# Interface mutations in a nanobody designed against a CdiI immunity protein

## The starting interface

The starting design was a nanobody (VHH) modelled against the strands and adjoining loops of a CdiI immunity protein domain-containing protein from Roseimicrobium gellanilyticum. All structures and binding outcomes here are predictions, with no experimental measurements behind them.

Target: MPRNMLTFRKDRWQGNGWPSIDIDPAEARYFPRLLAHLIATYGAAPTSVVETLDGYIADLTLLGTEVQVLLDTWTFSFAMPDESVRDRLLAELEQLPAEYFEDAASFSSDCFEAKFRRLAD

Starting design: QVQLVETGGGSVQAGDSLTLSCAASERIGTFLRIGWYRQVPGKEREPVAALKISPGSANYADSVEGRFTISRDNAKNTMYLRMSSLKPEDTAVYYCAARVVLGGRRVDLYWGQGTQVTVSS

The predicted pose of the binder on its target:
């Protein structure tokens, strides 16, 4: 069976000490899909999404903690101060079916539809 | 907040080598990544190479893979781009850039002022 194209790794953002989940590959289509998954599964509440020169940054809350998501040309990572939430999210992401993030139609979100729908296809 | 200063640009002949340096005002070990972009007049900046501080891996644009090498010197707090087998197509202004989270929870991108590289036939 084909494996999920995304891989997830436990790490830590060095500048603020926040536990992180690092994601490969860093491809733009996965940014809105990850956000849609977090909203649908954990009730994540996005507070901002900004486009940068070569990617995106989102701020959101979920499971009682702040989360920051970064995607650029070679970096895809999200971090939060709560290590137990990071560990739970990582474990649950690793249990997702093969190709979970590959089906663009599964990740439509009304909150982000105009800006991110095309990227998720 | 973060200052990046590029040096080492200049004019060389096709086939020559040149090494660019980027000195940082903050410890590079605290960054998410540091790397190089380049810009040809009339075109957008494009990514060239980056060093992810954790886990220490490097990424390269396809057009420079095998010819360019990114590295760092912790004692001098400096990142380097060694450019070999230079081609006229490598002519551009080269910018050092760092992805950092400081003084808060927002991840930001900081830029140097750029250094010109000119490769003649």
């Amino acid at each position: 069976m084909p494996r999920n194209m995304l891989t997830f790794r436990k790490d830590r953002w060095q500048g603020n000490g926040w536990p992180s989940i690092d994601i490969d590959p860093a491809e733009a289509r996965y940014f809105p899909r990850l956000l849609a998954h977090l909203i649908a599964t954990y009730g994540a509440a996005p507070t901002s999404v900004v486009e940068t020169l070569d990617g995106y940054i989102a701020d959101l809350t979920l499971l009682g903690t702040e989360v920051q998501v970064l995607l650029d040309t070679w970096t895809f990572s999200f971090a939060m101060p709560d290590e137990s939430v990071r560990d739970r999210l990582l474990a649950e992401l690793e249990q997702l079916p093969a190709e979970y993030f590959e089906d663009a139609a599964s990740f439509s979100s009304d909150c982000f539809e105009a800006k991110f729908r095309r990227l998720a296809d | 907040q973060v200052q990046l200063v590029e040096t080492g640009g200049g004019s060389v002949q096709a086939g020559d080598s040149l090494t660019l340096s980027c000195a940082a005002s903050e410890r590079i070990g605290t960054f998410l990544r540091i790397g190089w972009y380049r810009q040809v007049p009339g075109k957008e900046r494009e990514p060239v190479a980056a060093l992810k501080i954790s886990p220490g891996s490097a990424n390269y644009a396809d057009s420079v893979e095998g010819r360019f090498t990114i590295s760092r010197d912790n004692a001098k707090n400096t990142m380097y781009l060694r450019m070999s087998s230079l081609k006229p197509e490598d002519t551009a202004v080269y910018y050092c850039a760092a992805r950092v989270v400081l003084g808060g929870r927002r991840v930001d991108l900081y830029w140097g002022q750029g250094t010109q590289v000119t490769v003649s036939s």

Residues are numbered sequentially along each chain, not by an antibody scheme. Binder Leu32, Val101 and Val107 gathered around target Trp13, while binder Pro47, Ala50 and Asn59 lay against target Trp74. Framework residues Tyr37 and Trp111 covered target Leu53. Salt bridges included those from binder Arg33 and Arg99 to target Asp72, and from binder Arg106 to target Asp59.

Each candidate was made by mutating the working design, the best nanobody up to that point.

## CDR1 and CDR2 beside the target's tryptophans

In the predictions, p.Thr30Gln/p.Ala50Thr appeared to compromise binding severely. Binder Thr30 had formed a backbone hydrogen bond with target Gly15, and Ala50 had rested on target Trp74. The candidate could not be placed reliably. A branched threonine may have crowded the tryptophan, but neither mutation was tested alone.

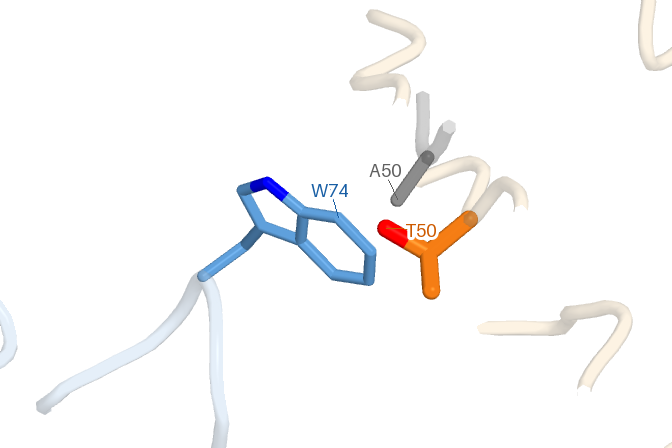
Binder p.Ala50Thr beside target Trp74, with the old side chain in gray, the new one in orange and the target in blue. Dashes in these pictures mark polar contacts in a single prediction; the description keeps to bonds found in a majority of the models.

The mutation p.Leu32Phe underperformed the working design in predicted binding. Leucine had touched target Trp13, and phenylalanine also reached Leu70 and Thr75. Binder Gly29 gained a backbone hydrogen bond to target Gln14, and Lys52 a salt bridge to target Asp22. However, binder Thr30, Lys52 and Ser54 lost their hydrogen bonds to target Gly15, Trp74 and Asp11, respectively, suggesting that the ring fitted only by displacing nearby loops.

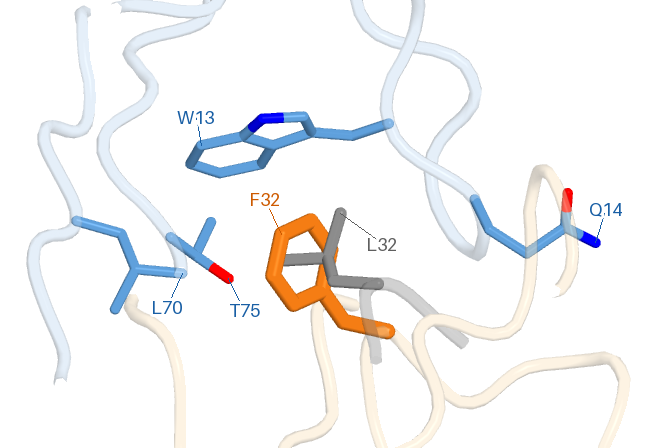
Binder p.Leu32Phe with target Trp13, Gln14, Leu70 and Thr75.

Predicted binding after p.Phe31Leu deteriorated sharply. Binder Phe31 had made no consistent target contact, and the candidate had no dependable pose, so contacts did not explain the loss. The ring may have supported the shape of CDR1.

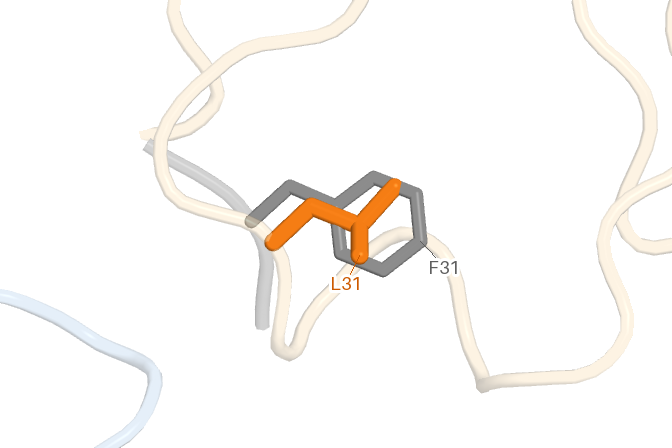
Binder p.Phe31Leu, with no target residue near enough to draw.

For p.Leu32Asn, the computed consequence was much weaker binding. Leucine's packing against target Trp13 gave way to an uncertain placement of the nanobody. A polar amide was probably a poor substitute for hydrocarbon against the indole ring.

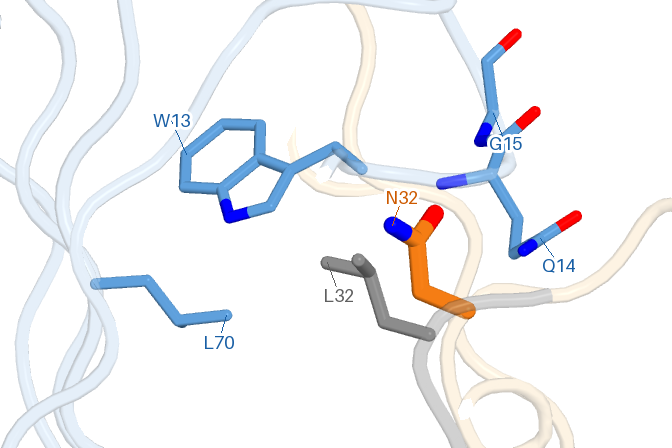
Binder p.Leu32Asn with target Trp13, Gln14, Gly15 and Leu70.

As modelled, p.Leu32Met/p.Lys52Ala appeared to impair binding greatly, and no convincing complex emerged. Methionine put a more flexible chain beside target Trp13. Alanine removed the amine that had paired with target Asp24, from a residue that had also bonded to the backbone of target Trp74. Either change could have been responsible.

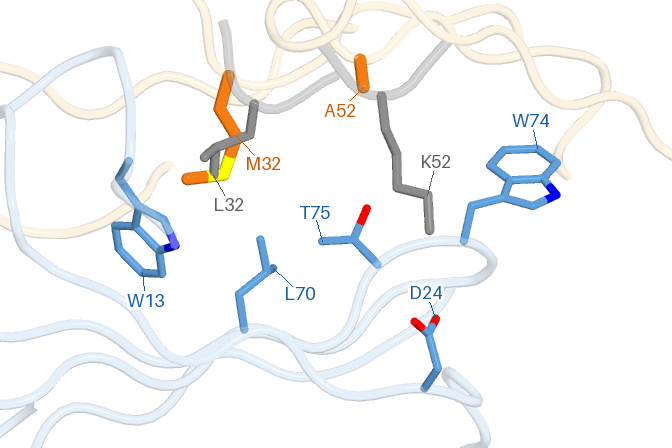
Binder p.Leu32Met/p.Lys52Ala with target Trp13, Asp24, Leu70, Trp74 and Thr75.

The mutation p.Thr30Asn roughly matched the working design in predicted binding and was not retained. Asparagine kept the backbone hydrogen bond to target Gly15, and binder Val107 gained contact with target Ile57. A bond between main chains plausibly tolerated this exchange of small polar side chains.

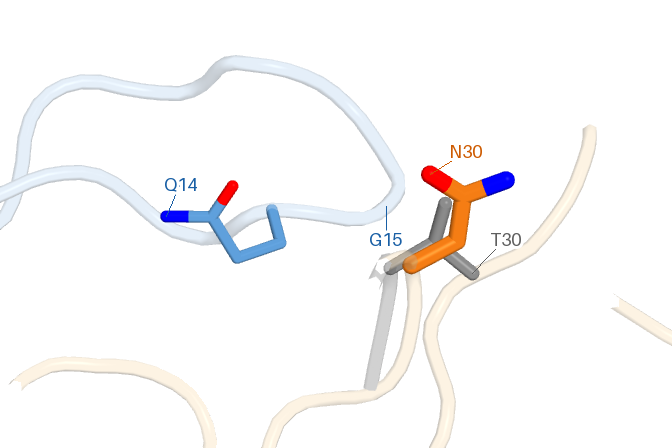
Binder p.Thr30Asn with target Gln14 and Gly15.

## CDR2 position 54 and the cluster around target Trp13

Modelled binding after p.Leu32Val/p.Ser54Gln fell steeply, leaving no trustworthy pose. Valine shortened the side chain that had met target Trp13, while glutamine lengthened the one that had hydrogen-bonded to target Asp11. Both contacts may have depended on reach, although the effects could not be separated.

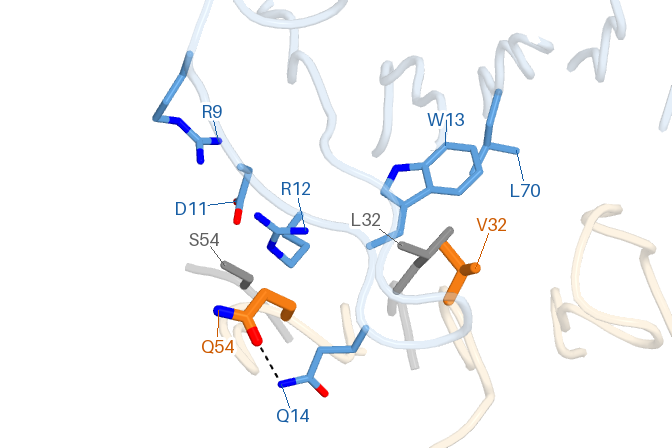
Binder p.Leu32Val/p.Ser54Gln with target Arg9, Asp11, Arg12, Trp13, Gln14 and Leu70.

For p.Ser54Arg/p.Val107Leu, the prediction was far poorer binding. Serine had bonded to target Asp11, and valine had nestled among target Trp13, Gln68 and Leu70. The new contacts could not be established. Although arginine can pair with aspartate, extra bulk at either site may have outweighed that attraction.

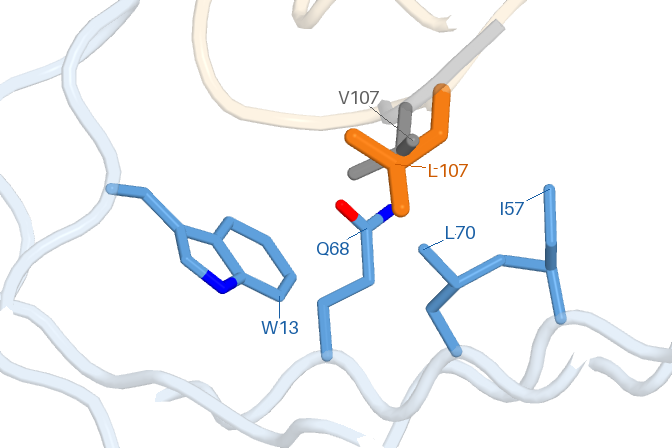
Binder p.Val107Leu with target Trp13, Ile57, Gln68 and Leu70.

By computation, p.Ser54Thr/p.Val101Leu appeared to weaken binding drastically, and the nanobody's position became uncertain. Threonine retained a hydroxyl like the one that had engaged target Asp11, and leucine was nonpolar like the valine that had touched target Trp13 and Asn16. Shape may therefore have mattered at one or both sites.

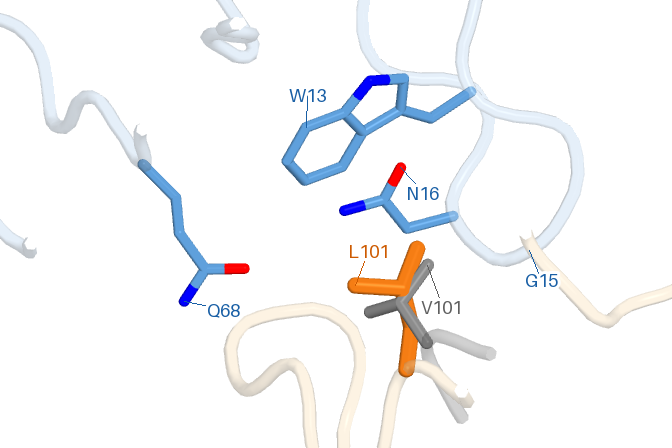
Binder p.Val101Leu with target Trp13, Gly15, Asn16 and Gln68.

The pair p.Leu32Phe/p.Ser54Asp fell short of the working design in predicted binding. Phenylalanine again contacted target Trp13, Leu70 and Thr75. The new aspartate lay against target Gln14 instead of bonding to Asp11, perhaps because like charges repelled. Hydrogen bonds to target Gly15, Gln68 and Trp74 disappeared, while others formed to Gln14 and Thr75. Since p.Leu32Phe alone had fared similarly, the aspartate's own cost was unclear.

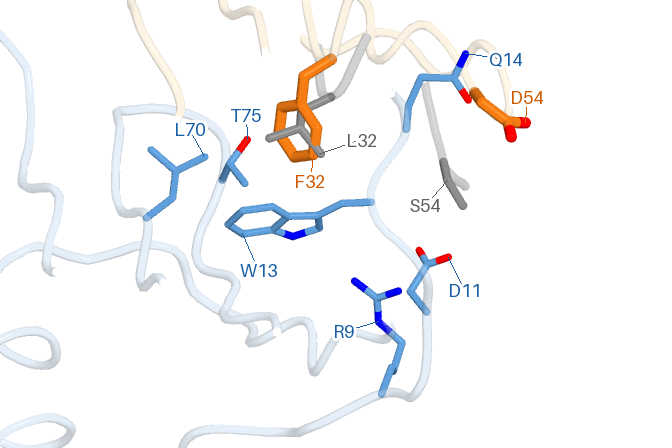
Binder p.Leu32Phe/p.Ser54Asp with target Arg9, Asp11, Trp13, Gln14, Leu70 and Thr75.

## The acidic patch at target Asp54 and Asp72

Expected binding after p.Arg99His/p.Val101Tyr deteriorated greatly. Histidine, shorter and mostly uncharged, kept contact with target Leu70 but lost arginine's salt bridges to Asp54 and Asp72. Tyrosine touched target Gly15 as well as Trp13 and Asn16, yet hydrogen bonds to target Asp11, Gly15 and Trp74 vanished. Lost charge and added bulk were both plausible causes.

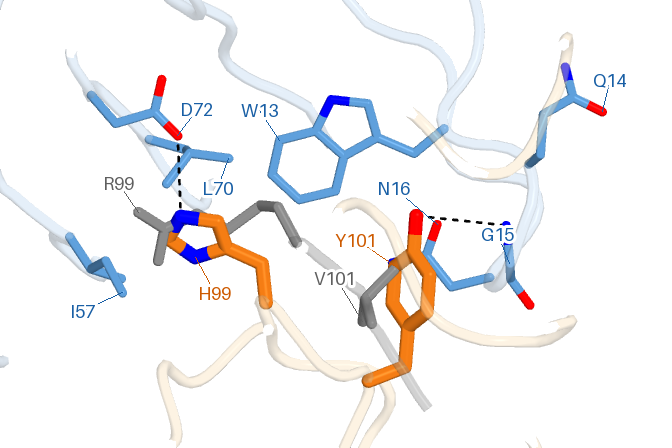
Binder p.Arg99His/p.Val101Tyr with target Trp13, Gln14, Gly15, Asn16, Ile57, Leu70 and Asp72.

For p.Arg33Lys, the predicted consequence was much stronger binding, and this candidate replaced the starting sequence as the working design. Lysine preserved the salt bridge to target Asp72, added hydrogen bonds to the target's Thr73 backbone and Thr75, and packed against the latter. Binder Val107 also reached target Ile57. The compact ammonium group probably fitted among these oxygens better than arginine's broad, flat guanidinium.

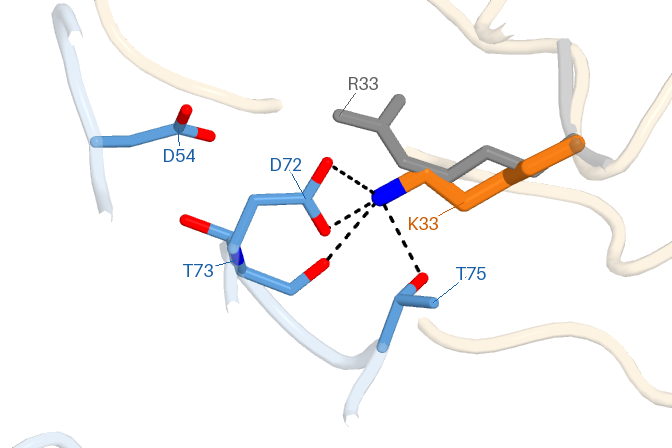
Binder p.Arg33Lys with target Asp54, Asp72, Thr73 and Thr75.

In the models, p.Thr30Asn/p.Leu109Arg appeared to boost binding further, and both mutations were carried forward. Asparagine maintained the backbone bond to target Gly15. Binder Leu109 had lacked a stable partner, whereas arginine formed a salt bridge with target Asp54, against which binder Tyr37 no longer packed. Because p.Thr30Asn had been neutral in the earlier background, the new charge pair was the likelier source of the gain.

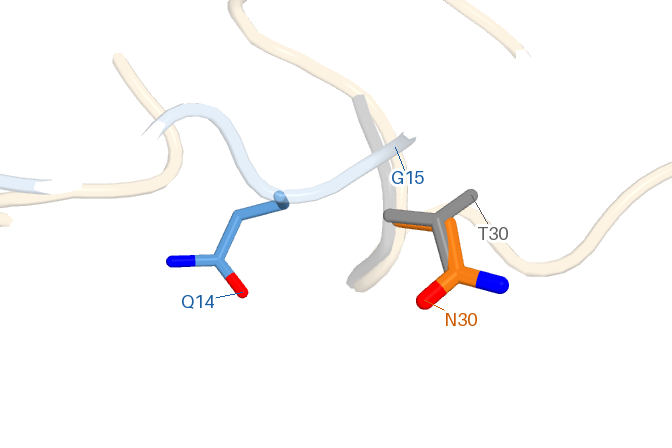
Binder p.Thr30Asn beside target Gln14 and Gly15.

## The target segment from Trp13 to Asn16

Introduced into this background, p.Leu32Phe underperformed the working design in computed binding. The ring again added target Leu70 and Thr75 to the Trp13 contact, and binder Gly29 bonded to target Gln14. Hydrogen bonds from binder Asn30 to target Gly15 and from binder Ser54 to target Asp11 were lost. This recurring trade suggested that wider packing did not repay the disturbance.

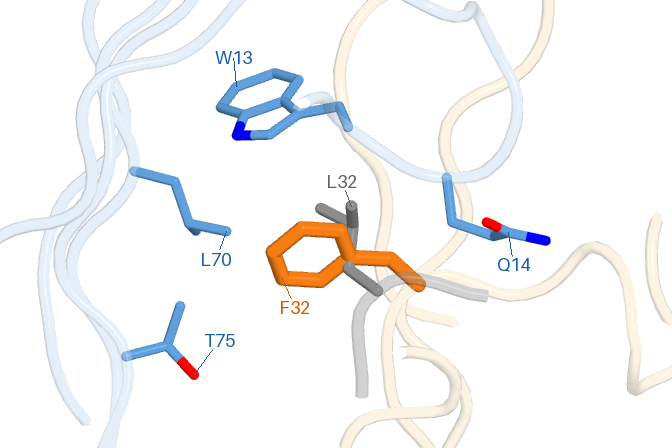
Binder p.Leu32Phe among target Trp13, Gln14, Leu70 and Thr75.

Predicted binding after p.Val101Ala remained comparable, and the mutation was not adopted. Alanine still touched target Trp13, while a backbone hydrogen bond replaced packing against target Asn16. Binder Tyr37 also regained its packing on target Asp54. These gains may have offset the smaller nonpolar surface.

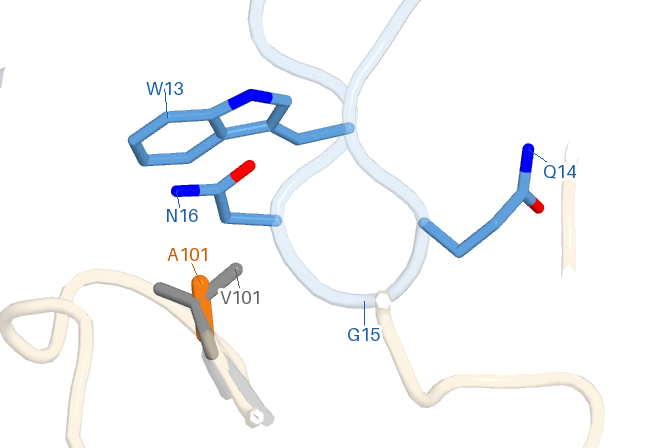
Binder p.Val101Ala with target Trp13, Gln14, Gly15 and Asn16.

## The interface as a whole

The best design carried p.Thr30Asn/p.Arg33Lys/p.Leu109Arg. Its interface was modelled with confidence, and its predicted binding was far better than that of the starting design.

Final design: QVQLVETGGGSVQAGDSLTLSCAASERIGNFLKIGWYRQVPGKEREPVAALKISPGSANYADSVEGRFTISRDNAKNTMYLRMSSLKPEDTAVYYCAARVVLGGRRVDRYWGQGTQVTVSS

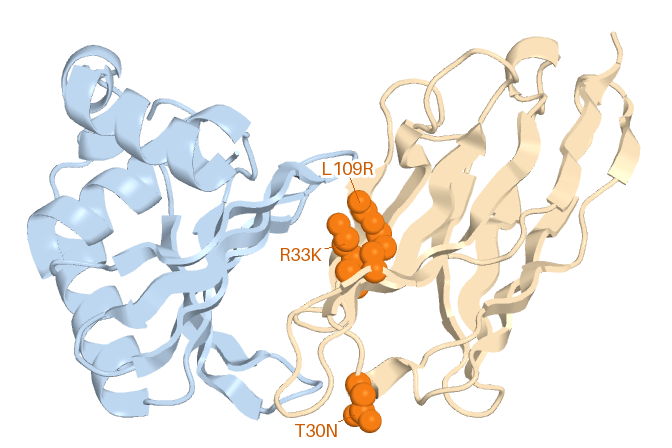
The final complex, with the target in pale blue, the binder in pale orange and side chains that differ from the start as orange spheres.

The predictions favored a binder that met the target's aspartates with well-placed positive charges: Lys33 and Arg99 at target Asp72, Arg109 at target Asp54, and Arg106 at target Asp59. Shape mattered alongside charge, since lysine was strongly preferred to arginine at position 33. Around target Trp13, they favored modest aliphatic side chains, namely binder Leu32, Val107 and either valine or alanine at 101. Binder position 30 accepted threonine or asparagine.

The best design also kept binder Ala50 and Lys52 against target Trp74, Ser54 at target Asp11, and Tyr37 and Trp111 over target Leu53, although none of these was varied alone. The predictions argued against phenylalanine or asparagine at binder position 32, leucine at 31, and the tested combinations that enlarged residue 54 or removed the charge at 52 or 99. Extra packing was consistently disfavored when it came at the expense of the hydrogen bonds to target Asp11 and Gly15.